The starting design is a 120-residue nanobody directed at an iron-sulfur cluster biosynthesis family protein from Paenibacillus, possibly a single domain of it. Every structure and binding outcome here is a computed prediction, with no experiment behind it.

Target: MTLTSSASEQLAKRLGGHPGTLRLVYDSEGCGCAVDGVAALWITGAPENGDVSVADGPPAGIWIDPRQLIFFEDNVKLDYREHARSFRLYSDNQIYSGSLSVIDRRPAPIV

Starting nanobody: EVQLVESGGGLVQAGGSLRLSCAASGFVPGIKLSYWYRQAPGKEREWVAAITSGGRAYYADSVKGRFTISRDNSKNTVYLQMNSLKPEDTAVYYCNVAMLINPHSPDEYWGQGTQVTVSS

In silico complex, binder last:
Amino acid sequence: MTLTSSASEQLAKRLGGHPGTLRLVYDSEGCGCAVDGVAALWITGAPENGDVSVADGPPAGIWIDPRQLIFFEDNVKLDYREHARSFRLYSDNQIYSGSLSVIDRRPAPIV
Amino acid sequence: EVQLVESGGGLVQAGGSLRLSCAASGFVPGIKLSYWYRQAPGKEREWVAAITSGGRAYYADSVKGRFTISRDNSKNTVYLQMNSLKPEDTAVYYCNVAMLINPHSPDEYWGQGTQVTVSS
């Protein structure tokens, strides 16, 4: 998995100067609504036990549950399109998301 | 139907090496992912390694640097080279292959397992 410089810069903004890691997920478990799986990025405090690295960043490492590797190709790219204000997750063969969700699941910082 | 045949298990002394093989047969033109799992007595089955159809390999931390997963696409065979074996590596090793035929749920196939025993 590779990141464009625009994607890296935008992810750094979403981290907000706080420590974090990213988790690539294939989310089929929404709020209990049955929906076909969708790709998303989660900002977390640390990688989950058993996760593997798929990118080093910058700004942070991207990790995945090895059971979810089947949903993604080896050469997936992440870009941020400034004029559309959205992340695009794609490969040479397909678009996984034209508007990839980035969800911060870290607890609010304590002052 | 995919059938998996595992081989290469056995008894080995600590510090030794073994090579496991998993041969797939049946009508499957493209396996997307191949895994090795292991299960020690009284423990849950744990993931060990994965290799993608593109040849990218992933490892659990407990085996990284000691184990190498590889595949031979011409033989539909996946290998696990196990070096610097420890008594803690003693387990039944299972081959698992996954295909994304249904976009909601991948199909998975499991081998019967091969015993690896590492004596101290």
């Amino acid at each position: 998995m590779t990141l464009t410089s625009s994607a890296s810069e935008q992810l750094a903004k979403r981290l907000g100067g706080h420590p974090g890691t990213l988790r690539l997920v294939y989310d089929s478990e929404g709020c209990g609504c049955a929906v076909d799986g969708v790709a998303a990025l989660w900002i977390t405090g640390a990688p989950e036990n058993g996760d593997v690295s798929v990118a080093d960043g910058p700004p942070a490492g991207i990790w995945i549950d090895p059971r979810q590797l089947i949903f993604f190709e080896d050469n997936v790219k992440l870009d941020y399109r400034e004029h559309a204000r959205s992340f695009r997750l794609y490969s040479d063969n397909q678009i996984y998301s034209g508007s990839l969700s980035v969800i911060d699941r870290r607890p609010a910082p304590i002052v | 139907e995919v059938q998996l045949v595992e081989s290469g298990g056995g008894l080995v002394q600590a510090g030794g090496s073994l090579r496991l093989s998993c041969a797939a047969s049946g009508f499957v033109p493209g396996i997307k992912l191949s895994y090795w799992y292991r299960q020690a007595p009284g423990k849950e089955r744990e993931w060990v390694a994965a290799i993608t159809s593109g040849g990218r390999a992933y490892y659990a931390d407990s085996v990284k640097g000691r184990f190498t997963i590889s595949r031979d696409n011409s033989k539909n065979t996946v290998y696990l080279q196990m070096n610097s074996l420890k008594p803690e590596d003693t387990a039944v090793y299972y081959c698992n292959v996954a295909m994304l035929i249904n976009p909601h749920s991948p199909d998975e196939y499991w081998g019967q397992g091969t015993q690896v025993t590492v004596s101290s």

Numbering runs sequentially along each chain, without an antibody scheme. The nanobody sits over a short target helix running from P66 to F71. From CDR1, K32 and L33 lean on target I70, L33 also meets L69, and Y35 hydrogen-bonds to the backbone of target P66. Framework Y37 hydrogen-bonds to target R67, while W47 covers target V52 and P66. In CDR2, T52 hydrogen-bonds to target D74, and Y58 lies across target V52, V54 and L69. CDR3 sets L100 and P106 against target I70 and F71, hydrogen-bonds through H104 to target D36, and forms a salt bridge from E108 to target R67.

Each mutant carries substitutions in the nanobody and is compared with the reference, the best design up to that point.

## Mutant 1: Y58I

Y58I puts a branched aliphatic side chain in place of the CDR2 ring spanning target V52, V54 and L69. The mutant is expected to be a much weaker binder and cannot be placed reliably on the target. Isoleucine is hydrophobic, but probably lacks the reach and flat face to bridge strand and helix.

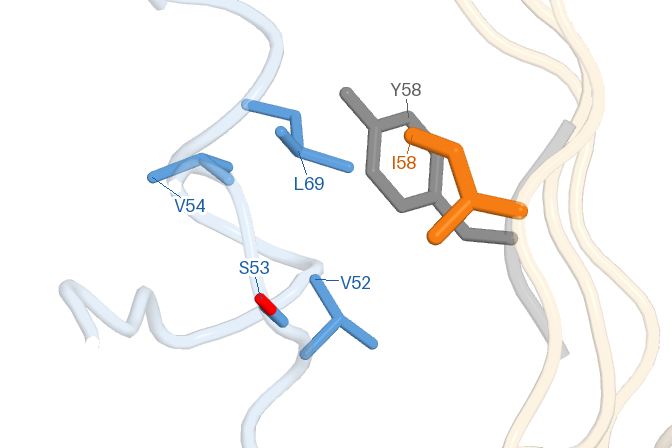
Y58I beside target V52, V54 and L69, with the old side chain gray, the new one orange and target residues blue. The close-ups each come from a single predicted structure, whose polar contacts are dashed; only those that persist from model to model count as bonds in the text.

## Mutant 2: L33F and Y58F

L33F enlarges the leucine against target L69 and I70, and Y58F removes the hydroxyl from the ring over target V52, V54 and L69. Together they are predicted to destabilize the complex severely. No dependable pose emerges. Crowding at the helix and loss of the hydroxyl are both possible causes, and this pair cannot separate them.

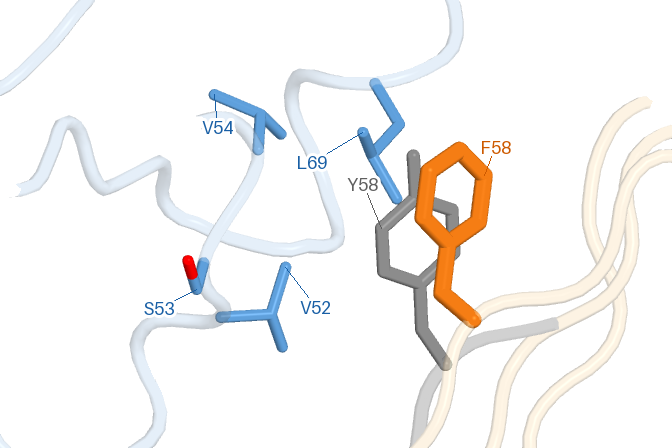
Y58F with target V52, V54 and L69.

## Mutant 3: Y35M and Y58A

Y35M removes the hydroxyl that bonds to the backbone of target P66, while Y58A strips away the ring covering target V52, V54 and L69. The modelled interaction gets weaker, and the docking becomes uncertain. Either the missing hydrogen bond or the uncovered hydrophobic patch could be responsible.

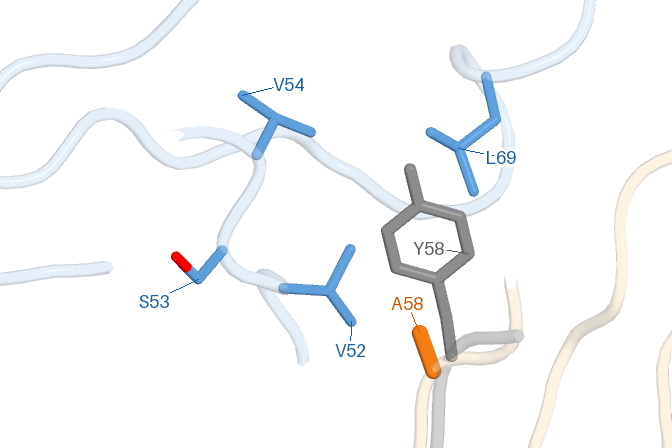
Y58A with target V52, V54 and L69.

## Mutant 4: L33W and R56F

L33W brings an indole to the contact with target L69 and I70. R56F replaces a CDR2 arginine that only grazes target M1, V54 and D74. The pair is predicted to impair binding greatly, leaving no trustworthy pose. Bulk at the closely engaged position 33 seems the likelier cause, though it is not isolated here.

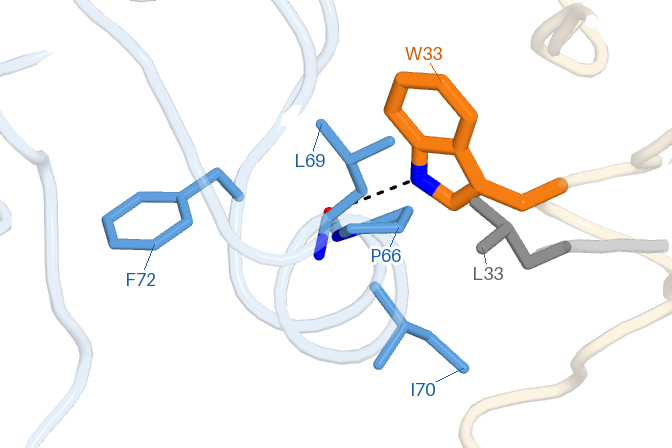
L33W among target P66, L69, I70 and F72.

## Mutant 5: A57I and N102T

A57I in CDR2 and N102T in CDR3 change residues that have no lasting contact with the target. This mutant is expected to be a much stronger binder and becomes the reference.

I57 still makes no consistent contact, but T102 forms a main-chain hydrogen bond with target I70 and also bonds to target Q94. Nanobody Y35 adds hydrogen bonds to the backbone of target R67 and I70, and Y37 settles against R67. Meanwhile K32 and L100 leave target I70, and Y58 leaves target V54. The β-branched threonine may favor a CDR3 conformation that fits the helix end, although a contribution from I57 cannot be excluded.

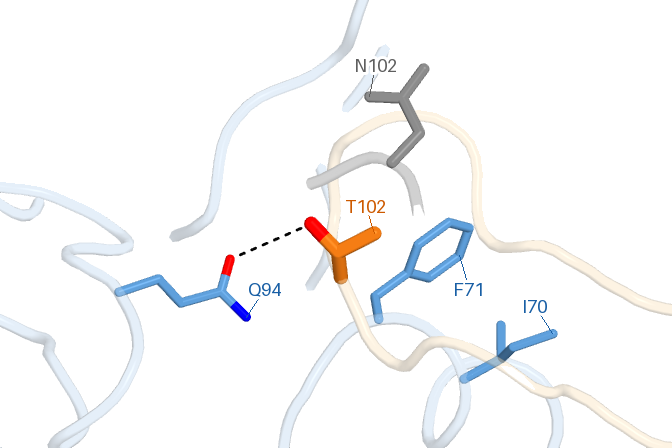
N102T with target I70, F71 and Q94, the old binder superposed on the new pose.

## Mutant 6: R56K and Y58V

R56K keeps the charge of an arginine that now rests on target D74, and Y58V shortens the side chain over target V52 and L69. The modelled interaction gets far weaker, with no well-defined pose. The resemblance to Y58I points toward the lost ring, though lysine may share the blame.

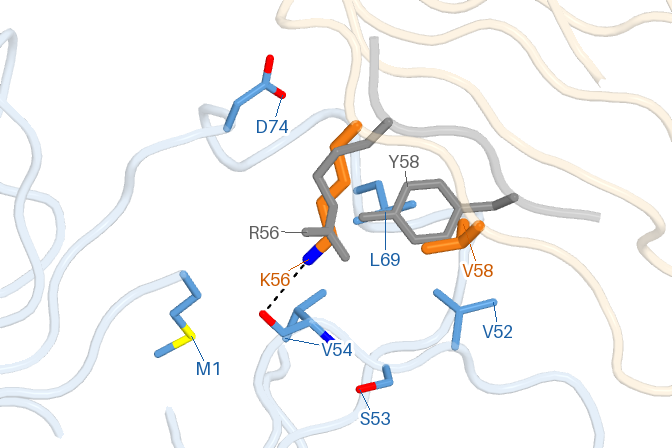
Y58V and R56K with target V52, V54, L69 and D74.

## Mutant 7: Y58H

Y58H offers target V52 and L69 a smaller, more polar ring than the tyrosine they touch. Predicted binding is essentially unchanged, so the reference stays. H58 holds on to target V52 but loses L69, suggesting that a flat ring matters more here than hydrophobicity alone.

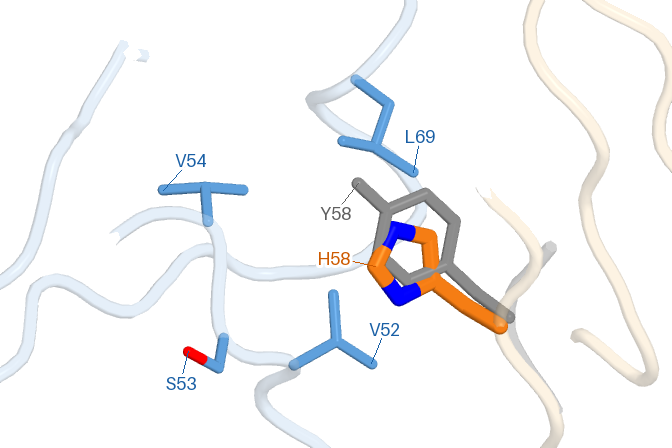
Y58H with target V52, V54 and L69.

## Mutant 8: L33F

L33F, now by itself, enlarges the leucine wedged against target L69 and I70. It is predicted to destabilize the complex badly, and the nanobody has no convincing placement. The space beside the helix appears too tight for an aromatic ring, which could also account for mutants 2 and 4.

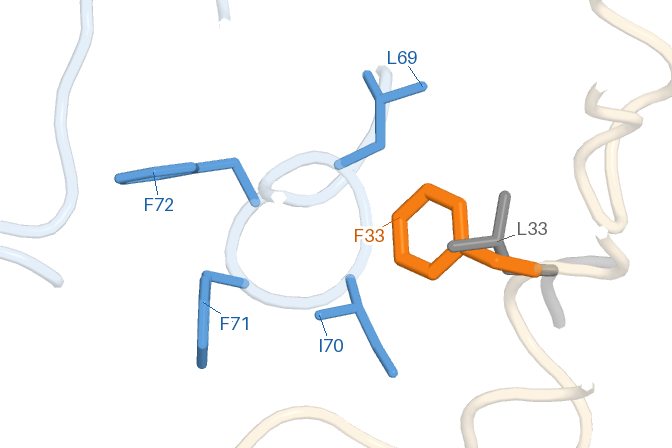
L33F superposed on the earlier pose, with target L69, I70, F71 and F72.

## Mutant 9: A50Y and T102R

A50Y enlarges a CDR2 alanine that just brushes target L69. T102R replaces the threonine hydrogen-bonded to target I70 and Q94. A far weaker binder is expected, and its position on the target is unresolved. Both substitutions add bulk near the helix, so either might push the partners apart.

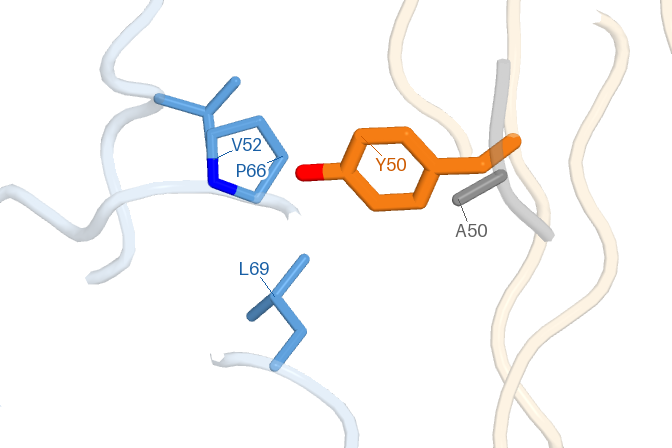
A50Y with target V52, P66 and L69.

## Mutant 10: I101V

In the reference, CDR3 I101 lies against target I70, F72 and E73, and its backbone bonds to target Q94. Trimming it with I101V leaves the modelled interaction about as strong, and the change is not kept. Valine preserves the side-chain contacts, though not the hydrogen bond, so the extra carbon seems dispensable.

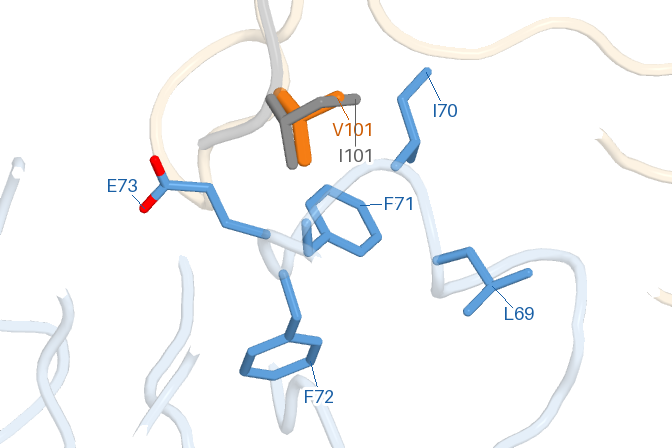
I101V with target I70, F72 and E73.

## Mutant 11: G54F and I101L

G54F adds a ring to a CDR2 glycine at the fringe of target D74. I101L reshapes the side chain touching target I70, F72 and E73. The pair has little predicted effect on binding and is not carried forward. L101 keeps the isoleucine's contacts, while F54 rests on target D74 and N75 and bonds to D74 through its backbone. Such polar neighbors probably offer a phenyl ring little reward.

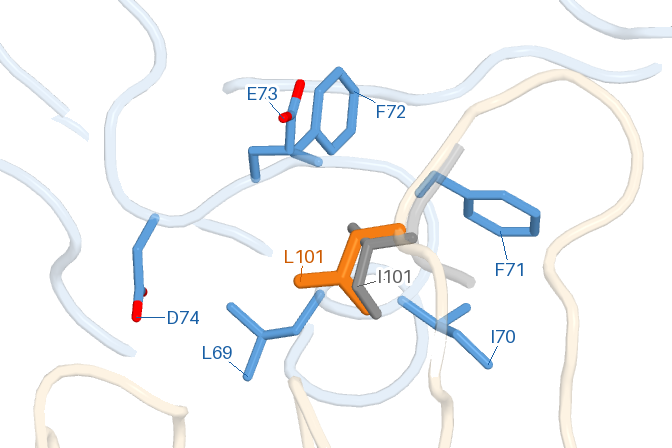
I101L with target I70, F72, E73 and D74.

## Mutant 12: Y58T

Y58T puts a small, polar, β-branched residue where the ring meets target V52 and L69. This is predicted to impair binding severely, and no reliable pose remains. As with isoleucine and valine, a short branched side chain apparently cannot stand in for the ring.

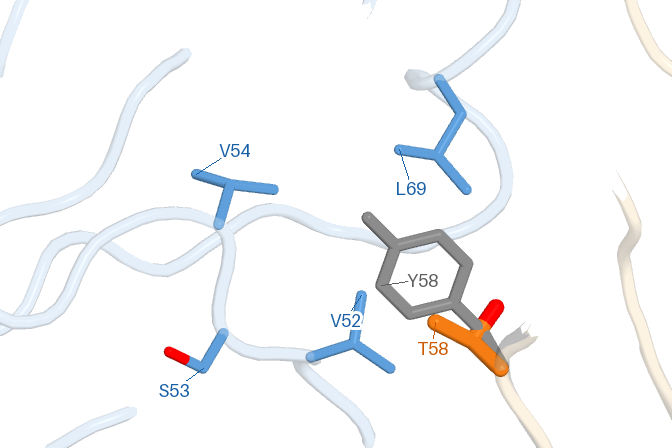
Y58T superposed on the earlier pose, with target V52, V54 and L69.

## Mutant 13: E108W

E108W replaces the CDR3 glutamate that, in the reference, lies against target I70. The modelled interaction gets much weaker. W108 still touches I70, but nanobody Y35 loses its bond to the I70 backbone, Y37 leaves target R67, and I101 leaves target F72. The indole may pry the helix away, and losing a negative charge near R67 could add to the cost.

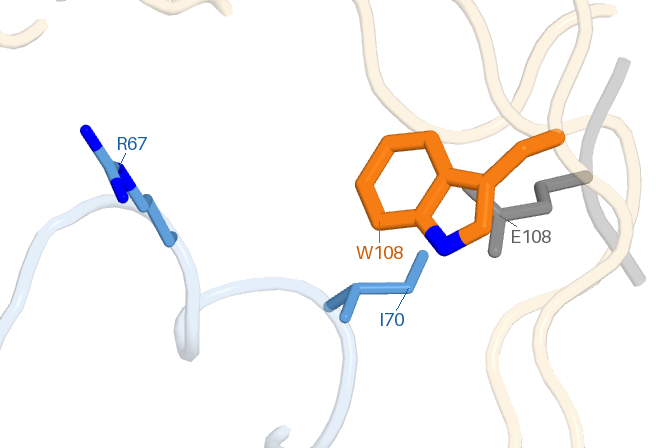
E108W with target R67 and I70.

## Mutant 14: R56H and P106M

R56H changes the arginine resting on target D74, and P106M replaces the CDR3 proline against target I70 and F71. The mutant is expected to be a weaker binder. H56 stays on D74, but M106 retains only I70. Although nanobody K32 gains a bond to the I70 backbone, I101 comes away from target I70, F72 and E73. Losing the proline's rigidity plausibly loosens CDR3, but the substitutions are not tested separately.

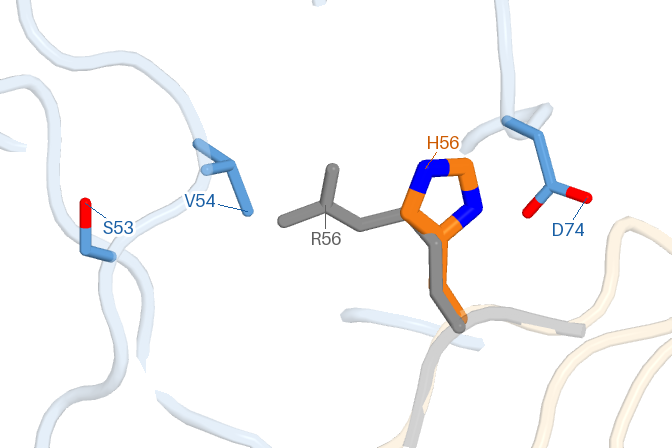
R56H with target S53, V54 and D74.

## Mutant 15: Y58F

Y58F alone removes the hydroxyl from the ring over target V52 and L69. The predicted stability of the complex hardly moves, and the reference keeps its tyrosine. F58 makes the same contacts, so the hydroxyl looks unnecessary, which further implicates L33F in mutant 2.

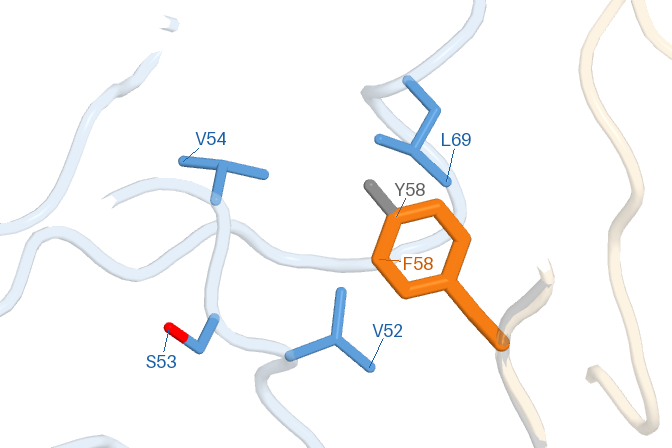
Y58F with target V52, V54 and L69.

## Mutant 16: Y35K and T102F

Y35K replaces the tyrosine that lies along target P66 and R67 and bonds to their backbone and that of I70. T102F replaces the threonine bonded to target I70 and Q94. The combination is predicted to destabilize the complex greatly, and the binding mode is left undetermined. Lysine would bring a positive charge near target R67, and phenylalanine cannot hydrogen-bond through its side chain, so either could be at fault.

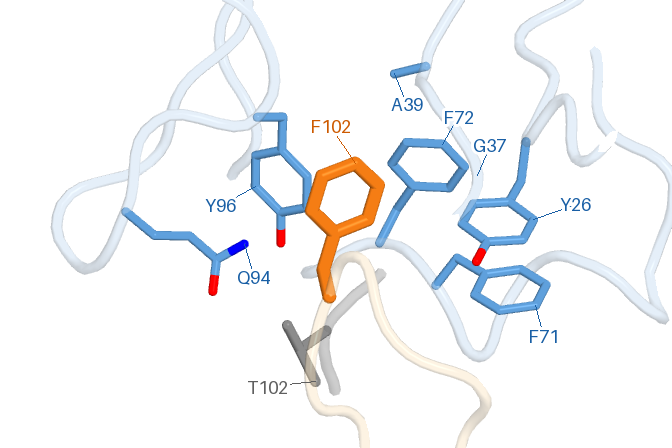
T102F with target Y26, F71, F72, Q94 and Y96.

## Mutant 17: I101V and D107E

I101V again trims the contact with target I70, F72 and E73, this time alongside D107E, at a CDR3 position with no persistent target contact. The modelled interaction gets weaker. Neither new residue engages the target, T102 loses its bonds to target I70 and Q94, and Y35 loses its bond to the target R67 backbone. Since I101V alone is tolerated, D107E or the combination probably disturbs the loop's shape.

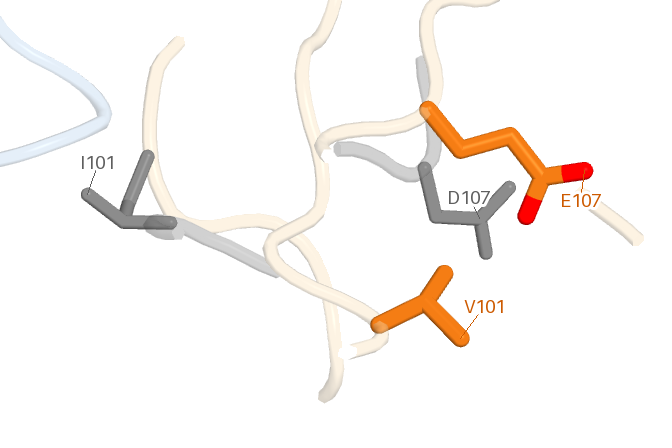
I101V and D107E, the old binder superposed on the new pose, with no target residue close enough to draw.

## Mutant 18: P103M

P103M replaces a CDR3 proline that sits against target Y26 and Y96, with a backbone hydrogen bond to Y26. It is predicted to improve binding, and the mutant becomes the reference. M103 gives up the hydrogen bond but keeps both tyrosine contacts and reaches target A39, F71 and F72. Nanobody I101 also picks up F71. The long, flexible methionine seems to fill an aromatic pocket whose rim is all that proline can reach.

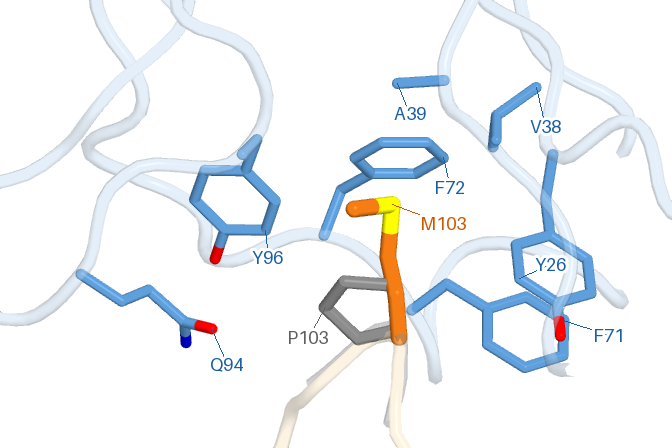
P103M among target Y26, A39, F71, F72 and Y96.

## Mutant 19: R56A

R56A truncates the arginine, which in this reference hydrogen-bonds to the backbone of target V54. The mutant is expected to bind about equally well and is not adopted. A56 makes no sustained contact, suggesting that this peripheral bond contributes little.

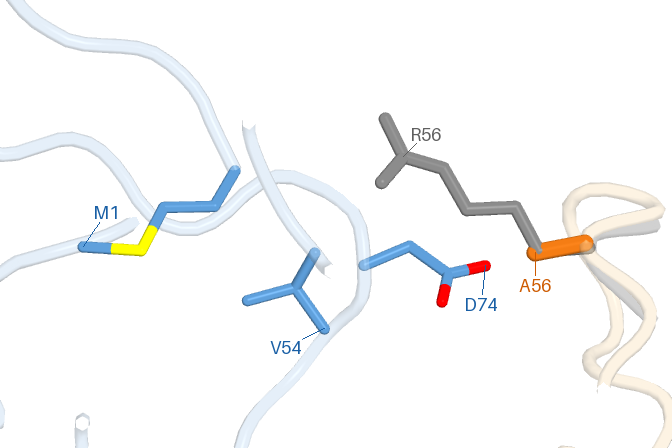
R56A with target M1, V54 and D74.

## The resulting design

The best design is mutant 18, carrying A57I, N102T and P103M. It is expected to be a much stronger binder than the start, although its modelled interface is only moderately certain.

Final nanobody: EVQLVESGGGLVQAGGSLRLSCAASGFVPGIKLSYWYRQAPGKEREWVAAITSGGRIYYADSVKGRFTISRDNSKNTVYLQMNSLKPEDTAVYYCNVAMLITMHSPDEYWGQGTQVTVSS

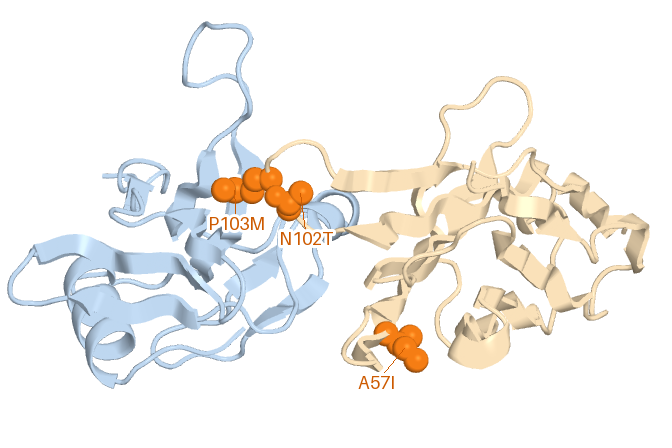
The final complex, target pale blue and nanobody pale orange, with side chains that differ from the start as orange spheres.

## What this target wants

The predictions favor a close fit around the target's P66–F71 helix. Nanobody Y35 hydrogen-bonds to its backbone, Y37 and W47 flank it, and L33 fits against it where phenylalanine apparently cannot. Position 58 needs a flat ring over target V52: tyrosine, phenylalanine and histidine all serve, whereas every mutant with a nonaromatic residue there is predicted to bind more weakly.

In CDR3, the models favor a medium aliphatic side chain at 101, threonine at 102 (introduced together with I57) with its backbone bonded to target I70, and methionine at 103 in the pocket of target Y26, A39, F71, F72 and Y96. Nanobody positions 54 and 56 appear more forgiving.

The predictions argue against aromatic bulk at 33 and tryptophan at 108. They also advise caution over replacing Y35, P106 or D107 and over enlarging A50 or T102, though that evidence comes only from paired substitutions.